User: Which surface of the target does this nanobody cover? The target is a PAS domain-containing protein from Ferrovibrio sp.

Target sequence: MIETTPERPRIQERPAPEDLLLQDLLAYWQSKIGPDGRLPSRSDIDPAERTHLLPYLFLIDVESGTGPQPAYRVRLLGTAQSVIYNGSFAGQTIDQMMGSKATLFRHAFDQVRLRRGPVGYAGKLIWWFGKEWIDFESIQMPLAGDGENVDMIIGAAVFSIMGRKWG

Starting nanobody: QVQLVESGGGLVQAGGSLRLSCAASGITFRPSLMAWYRQDPGKQRALVARITSLGSTDYDDSVKGRFTISRDNAKNTVHLQMNSLKPEDTAVYYCNAIPFFSTRHYWGQGTQVTVSS

Predicted complex (target, then binder):
């Protein structure tokens, strides 16, 4: 549904990440893209090469399941995210984690999968009750075991309160 | 359109130095990655050095301590300072960039570096 007043949406897609940790993750992911544009696989990503990013990281499995669209399942949710969401959620789908707000995440992950490229957002944490004042910035990028068909999404999110980074 | 133009190659004696430069136009200088690759006759291009928008660098082991990559965001340029050159450093060197939120490598035309013994 298109908002009637879109000038200042609570969540905006960004053309480039402003946060330095997010820029580092994006550059790391891009370093694994082949010269012909082949997408990195999960095996090309070694968390030990970027341990300072681990608290902010998330990994999402893209599952072709039995349904008409893929399911998105949390494989890893870093500790900074776990603090914000008050839980780890590993093994759960985005629908199980987010309930009625799952559509926001499914839409974002669909964009990563369909574009086969990075997507970034910034705004307010409007999907989590009681924390809507928290600012966030996120990026998400595709992974593909065969270099083409997206089977996992790697990303990170950072949060701030009154302009001070949280987590 | 994105254009990458290399300069600074040439002939130098072993032990000498060269400074390669690459000017980027048609993209903002804030690409996520810029790099230098080399190509030997009959071989695939191989990474020599890489630098992120934040200045973080990676080097091939064979050039560590001898080559330094740097970038100047104000001038939209990337440089490779090549010191203590050896005959085995002889190759065509290519500038490379990947813009933010892109999967596409952009390449320059290449510049020849020849190190005589």
């Amino acid at each position: 549904m298109i908002e009637t007043t879109p000038e200042r949406p609570r969540i905006q897609e960004r053309p480039a990440p402003e946060d330095l940790l997010l820029q580092d993750l994006l550059a790391y992911w891009q370093s694994k893209i082949g010269p012909d544009g082949r997408l990195p696989s999960r095996s090309d990503i070694d968390p030990a090469e970027r341990t300072h990013l681990l608290p902010y990281l998330f990994l999402i499995d893209v599952e072709s399941g039995t349904g008409p669209q893929p399911a998105y399942r949390v494989r890893l949710l870093g500790t900074a995210q776990s603090v914000i969401y008050n839980g780890s959620f590993a093994g759960q789908t985005i629908d199980q984690m987010m309930g009625s707000k799952a559509t926001l995440f499914r839409h974002a992950f669909d964009q990563v999968r369909l574009r086969r490229g990075p997507v970034g957002y910034a705004g307010k944490l409007i999907w989590w009750f009681g924390k809507e004042w928290i600012d966030f910035e996120s990026i998400q990028m595709p992974l593909a075991g065969d270099g083409e068909n997206v089977d996992m999404i790697i990303g990170a999110a950072v949060f701030s309160i009154m302009g001070r980074k949280w987590g | 359109q994105v254009q990458l133009v290399e300069s600074g190659g040439g002939l130098v004696q072993a032990g000498g130095s060269l400074r390669l430069s690459c000017a980027a136009s048609g993209i903002t200088f804030r690409p996520s990655l810029m790099a230098w690759y080399r190509q030997d006759p009959g071989k695939q291009r191989a990474l020599v050095a890489r630098i992120t928008s934040l200045g973080s660098t990676d080097y091939d082991d064979s050039v560590k301590g001898r080559f330094t990559i740097s970038r100047d965001n104000a001038k939209n340029t990337v440089h490779l300072q090549m010191n203590s050159l050896k005959p085995e450093d002889t190759a065509v060197y290519y500038c490379n960039a990947i813009p933010f939120f892109s999967t596409r490598h952009y390449w320059g035309q290449g510049t020849q570096v020849t190190v005589s013994s």

Model: It covers a helix, from target L20 to S31, and the neighbouring loops. Binder CDR1 and CDR2 meet the helix, while CDR3 hydrogen-bonds to target Q30 and reaches the loops around target A16, P35 and P118. Numbering is sequential along each chain, with no antibody scheme. All structures and outcomes here are computed predictions, plausible but unconfirmed by measurement. Each round edits the template, meaning the best design so far.

User: Does I98R with P99F give better affinity than the starting template has?

Model: No, predicted affinity is poorer, so both are dropped. Binder I98 rests against target Q30, and the P99 backbone hydrogen-bonds to it. The edited binder cannot be placed reliably. Added charge or lost proline rigidity could be responsible.

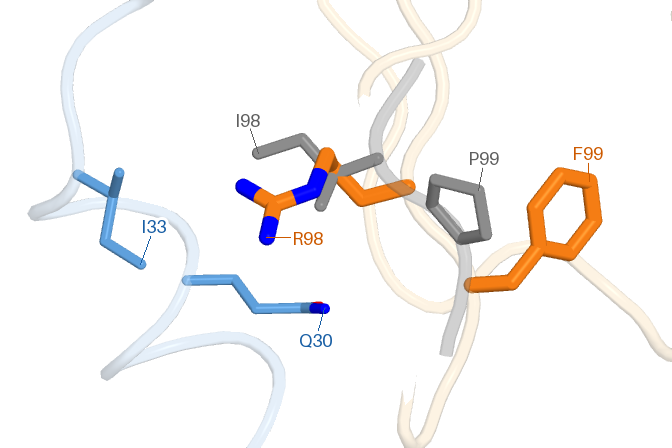
Binder edits I98R and P99F near target Q30 and I33, with old side chains gray, new ones orange and target residues blue. These views use one predicted model apiece and draw its polar contacts as dashes; a bond that most other predictions lack is treated as absent in the text.

User: Is F100S with T103V deleterious to binding?

Model: No, it is predicted to be advantageous, and both enter the template. Binder F100 touches target A16, Q23 and L26, whereas serine keeps only A16. Binder V103 meets target W29 and I33 as threonine does. Valine may suit those nonpolar neighbours better, but neither edit can be credited alone.

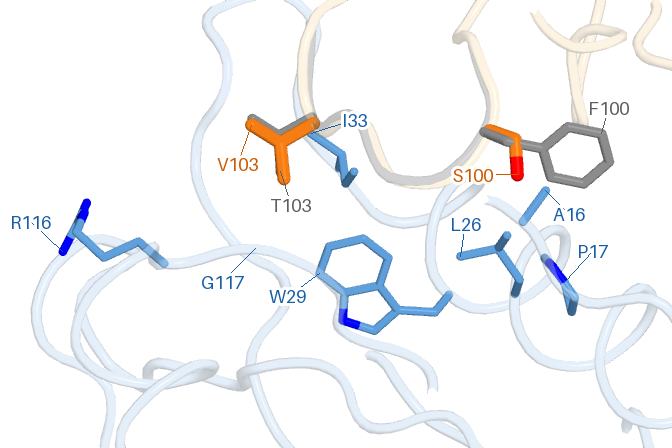
Binder edits F100S and T103V among target A16, L26, W29 and I33.

User: T52Y with I98K: keep or toss, binding-wise?

Model: Toss; modelled binding worsens greatly. Binder T52 lies against target A27 and binder I98 against target Q30, and the variant has no dependable pose. Tyrosine may crowd the helix, or lysine may fit poorly where isoleucine sits.

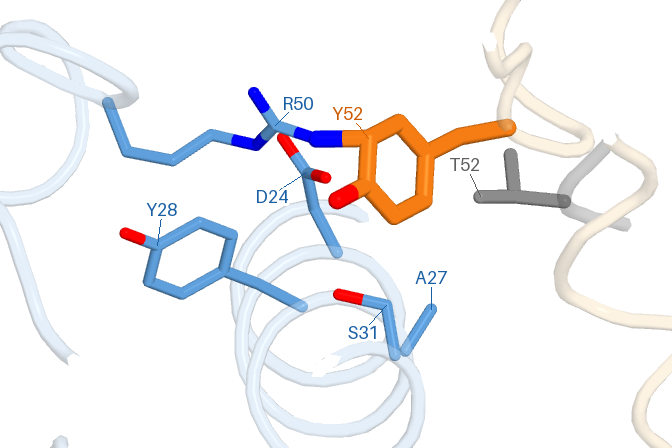
Binder edit T52Y beside target D24, A27, Y28 and S31.

User: Does S53M with F101L give better affinity than the template has?

Model: Yes, better predicted affinity, and both carry forward. Binder position 53 only grazes target Q23 either way. Binder L101 retains target P15, A16, P17, L26 and P118 but gives up the ring's reach to R14, V119, G120 and I139. Binder H105 and W107 gain contact with target G34 and P35, respectively. A smaller side chain may let CDR3 settle better, though methionine could also contribute.

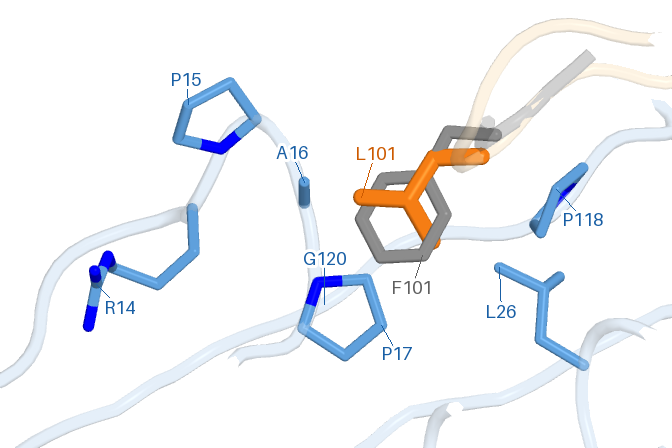
Binder edit F101L among target P15, A16, P17, L26 and P118.

User: Is P31R deleterious to binding?

Model: No, the prediction is favorable, and R31 joins the template. Proline has no stable contact, while arginine touches target A16, hydrogen-bonds to the P17 backbone and forms a salt bridge with E18. Reaching this loop plausibly explains the gain. Elsewhere, binder R50 gains a hydrogen bond to the target S31 backbone and binder M53 meets target A27, while binder F29 leaves target P15 and A16, and binder L101 leaves target P17.

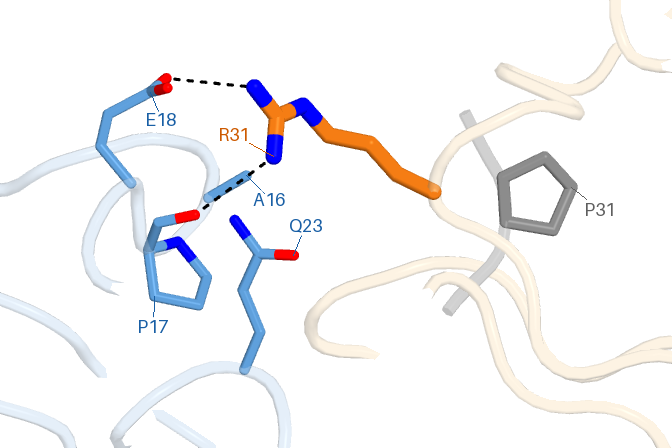
Binder edit P31R beside target A16, P17 and E18.

User: S100A: keep or toss?

Model: Toss; predicted binding worsens sharply. Binder S100 only brushes target P15, A16, P17, L26 and Q30, and the alanine variant has no trustworthy placement. Such light contacts do not explain the loss; perhaps the hydroxyl supports the shape of CDR3.

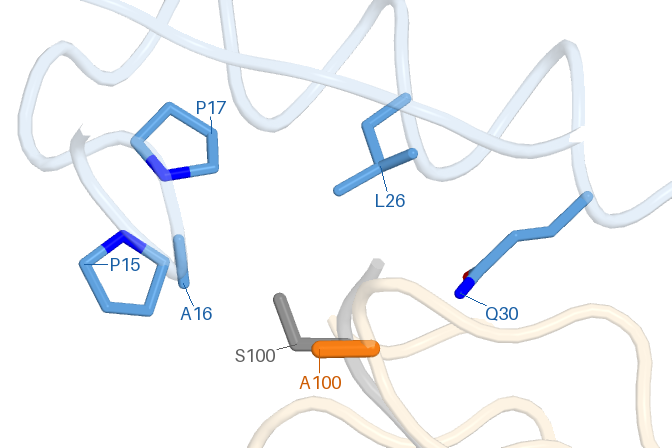
Binder edit S100A near target P15, A16, P17, L26 and Q30.

User: Does R31K improve on the template's affinity?

Model: No, computed affinity is poorer, so arginine stays. Lysine still touches target A16 but loses the P17 hydrogen bond and the E18 salt bridge. Positive charge alone appears insufficient here.

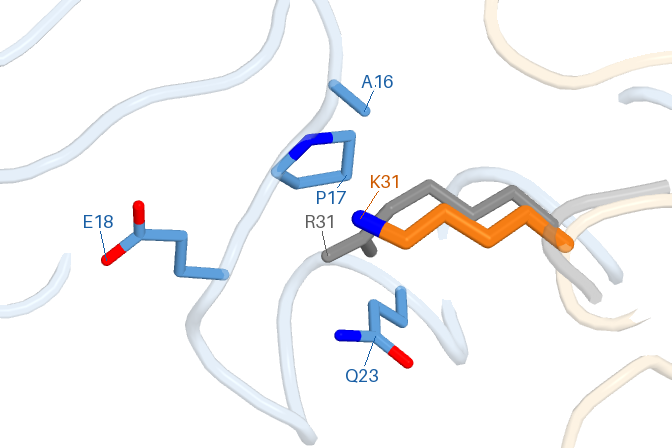
Binder edit R31K beside target A16, P17 and E18.

User: Is D58E harmful to binding?

Model: No, it is predicted to help, and the template takes E58. Neither acidic side chain at this CDR2 position makes lasting contact with the target, so the contacts leave the gain unexplained.

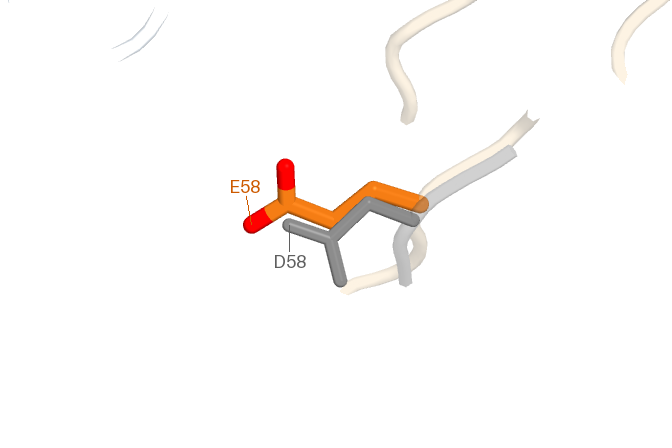
Binder edit D58E, with no target residue close enough to draw.

User: T28D: keep or toss, binding-wise?

Model: Either. Modelled binding is essentially unaffected, and the template retains T28. Neither residue at this CDR1 position steadily engages the target, which fits a neutral round.

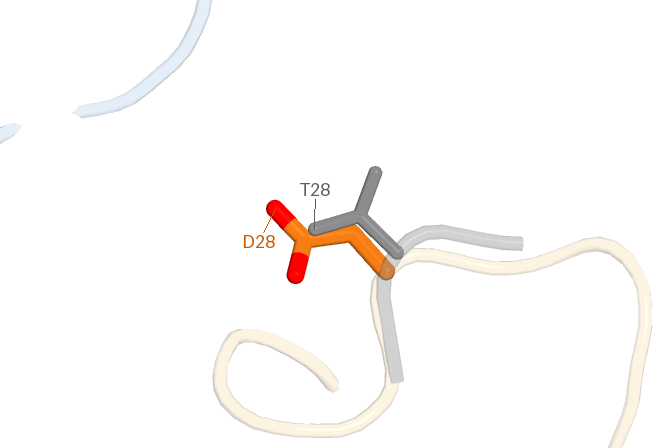
Binder edit T28D, with no target residue in drawing range.

User: Does L101I give better affinity than the template has?

Model: No, far poorer predicted affinity, so leucine remains. Binder L101 nestles among target P15, A16, L26 and P118, while the isoleucine variant yields no reliable pose. The two are equal in size, so branching nearer the backbone may be what spoils the fit.

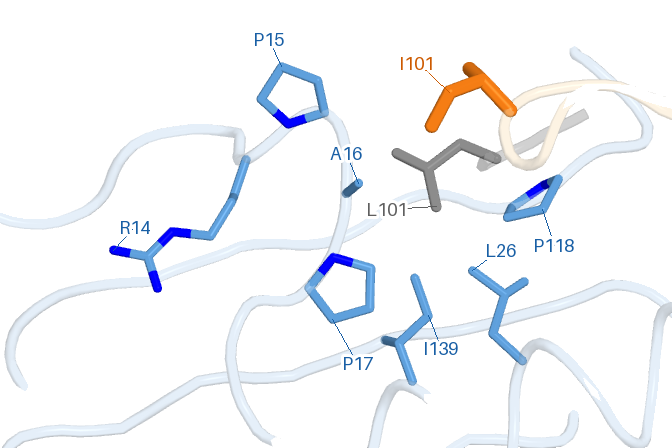
Binder edit L101I among target P15, A16, L26 and P118.

User: Is R31H deleterious to binding?

Model: No, it is about neutral in the prediction, and R31 stays. Histidine keeps the contact with target A16 without the E18 salt bridge. That bridge therefore seems dispensable, and the contacts do not explain why histidine fares better than lysine.

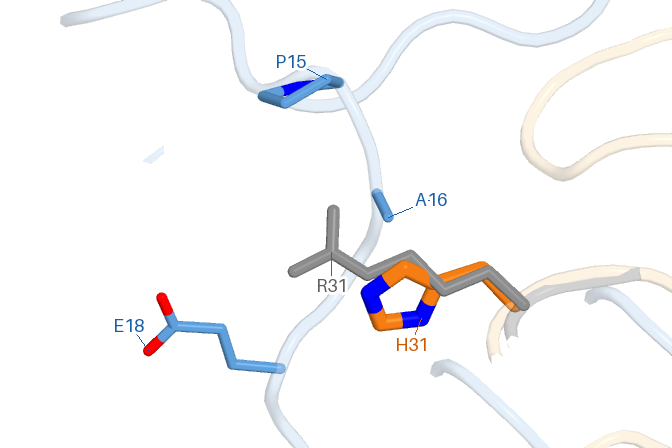
Binder edit R31H near target P15, A16 and E18.

User: S100F with L101F: keep or toss?

Model: Toss; expected binding is much worse. Binder F100 presses on target A16, P17 and L26, which serine only skims. Binder F101 adds target P17, V119 and I139 but loses A16. Meanwhile, binder R31, M53 and L54 lose their packing against target A16, A27 and Q23, respectively. The two rings may gain local contact at the expense of the other loops.

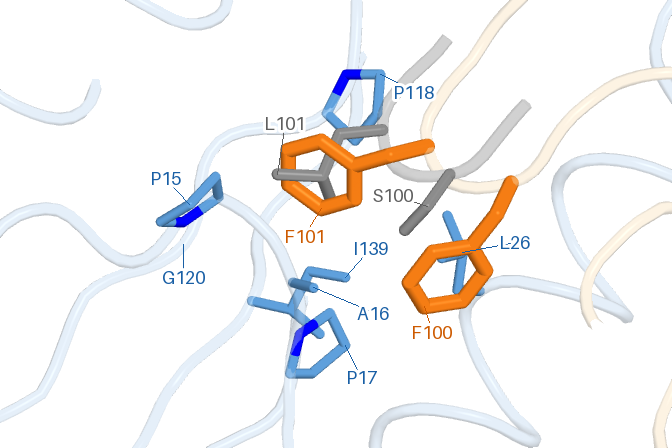
Binder edits S100F and L101F among target P15, A16, P17, L26, P118 and I139.

User: Does V103I raise affinity over the template's?

Model: No, predicted affinity is about equal, so valine stays. Both touch target W29 and I33, and isoleucine also reaches L39. There seems to be room for the extra carbon, but little reward.

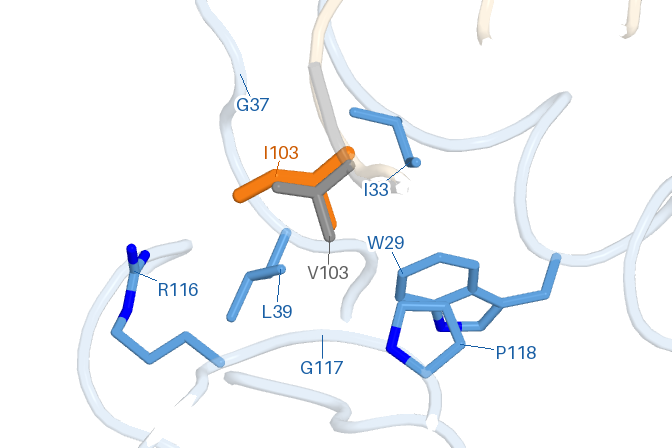
Binder edit V103I beside target W29, I33 and L39.

User: Is H105I deleterious to binding?

Model: Yes, it is predicted to be severely deleterious, and is dropped. Binder H105 hydrogen-bonds to the backbone of target I33 and G34 and lies against G34 and P35. The variant cannot be positioned with confidence. An isoleucine side chain cannot form those hydrogen bonds, a likely reason for the loss.

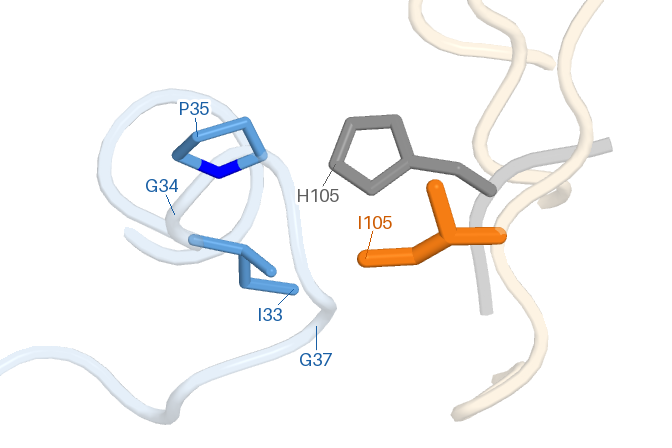
Binder edit H105I beside target I33, G34 and P35.

User: S32A with T52N: keep or toss?

Model: Keep both; predicted binding improves. Binder S32 hydrogen-bonds to target Q30 in the starting design but has no persistent contact in this template, and neither does alanine. Binder N52 meets target A27 just as threonine does. The contacts do not reveal which edit helps, or why.

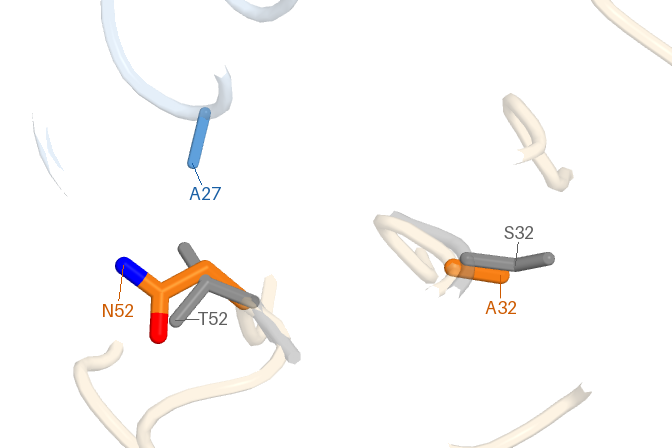
Binder edits S32A and T52N, shown with target A27.

User: Which design is best overall?

Model: The one carrying P31R, S32A, T52N, S53M, D58E, F100S, F101L and T103V. It is predicted to bind far better than the start, with a confidently modelled interface.

Final nanobody: QVQLVESGGGLVQAGGSLRLSCAASGITFRRALMAWYRQDPGKQRALVARINMLGSTEYDDSVKGRFTISRDNAKNTVHLQMNSLKPEDTAVYYCNAIPSLSVRHYWGQGTQVTVSS

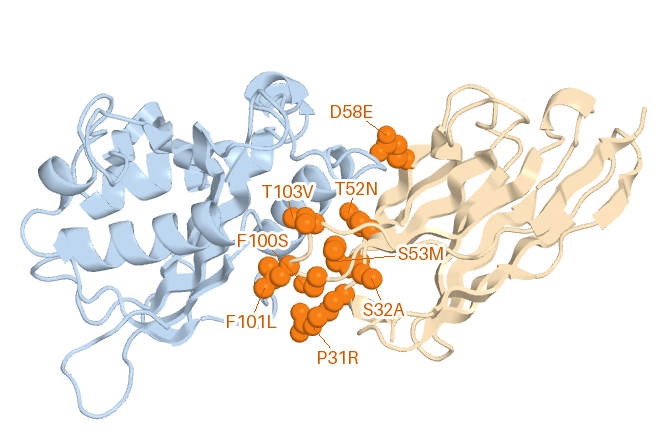
The whole final complex, with the target pale blue, the binder pale orange and side chains that differ from the start as orange spheres.

User: What does this target want from a binder?

Model: The predictions favor a CDR3 that combines well-fitted nonpolar side chains with hydrogen bonds. That means leucine at binder 101 against target P15, A16, L26 and P118, valine or isoleucine at binder 103 against target W29, and histidine at binder 105 for the backbone of target I33 and G34. Serine is favored at binder 100, while binder I98 and the backbones of P99 and S102 hold target Q30.

Outside CDR3, they favor arginine or histidine at binder 31, beside target A16. Binder N52, M53 and L54 line the helix, though their individual worth is untested, and E58 helps without steady contact.

They disfavor binder K31, A100, I101 and I105, and phenylalanines at both 100 and 101. Positive charge at 98 and aromatic rings at 52 or 99 are also suspect, but appear only in paired edits. On this surface, extra contact need not improve predicted binding, and even a conservative swap can cost a great deal.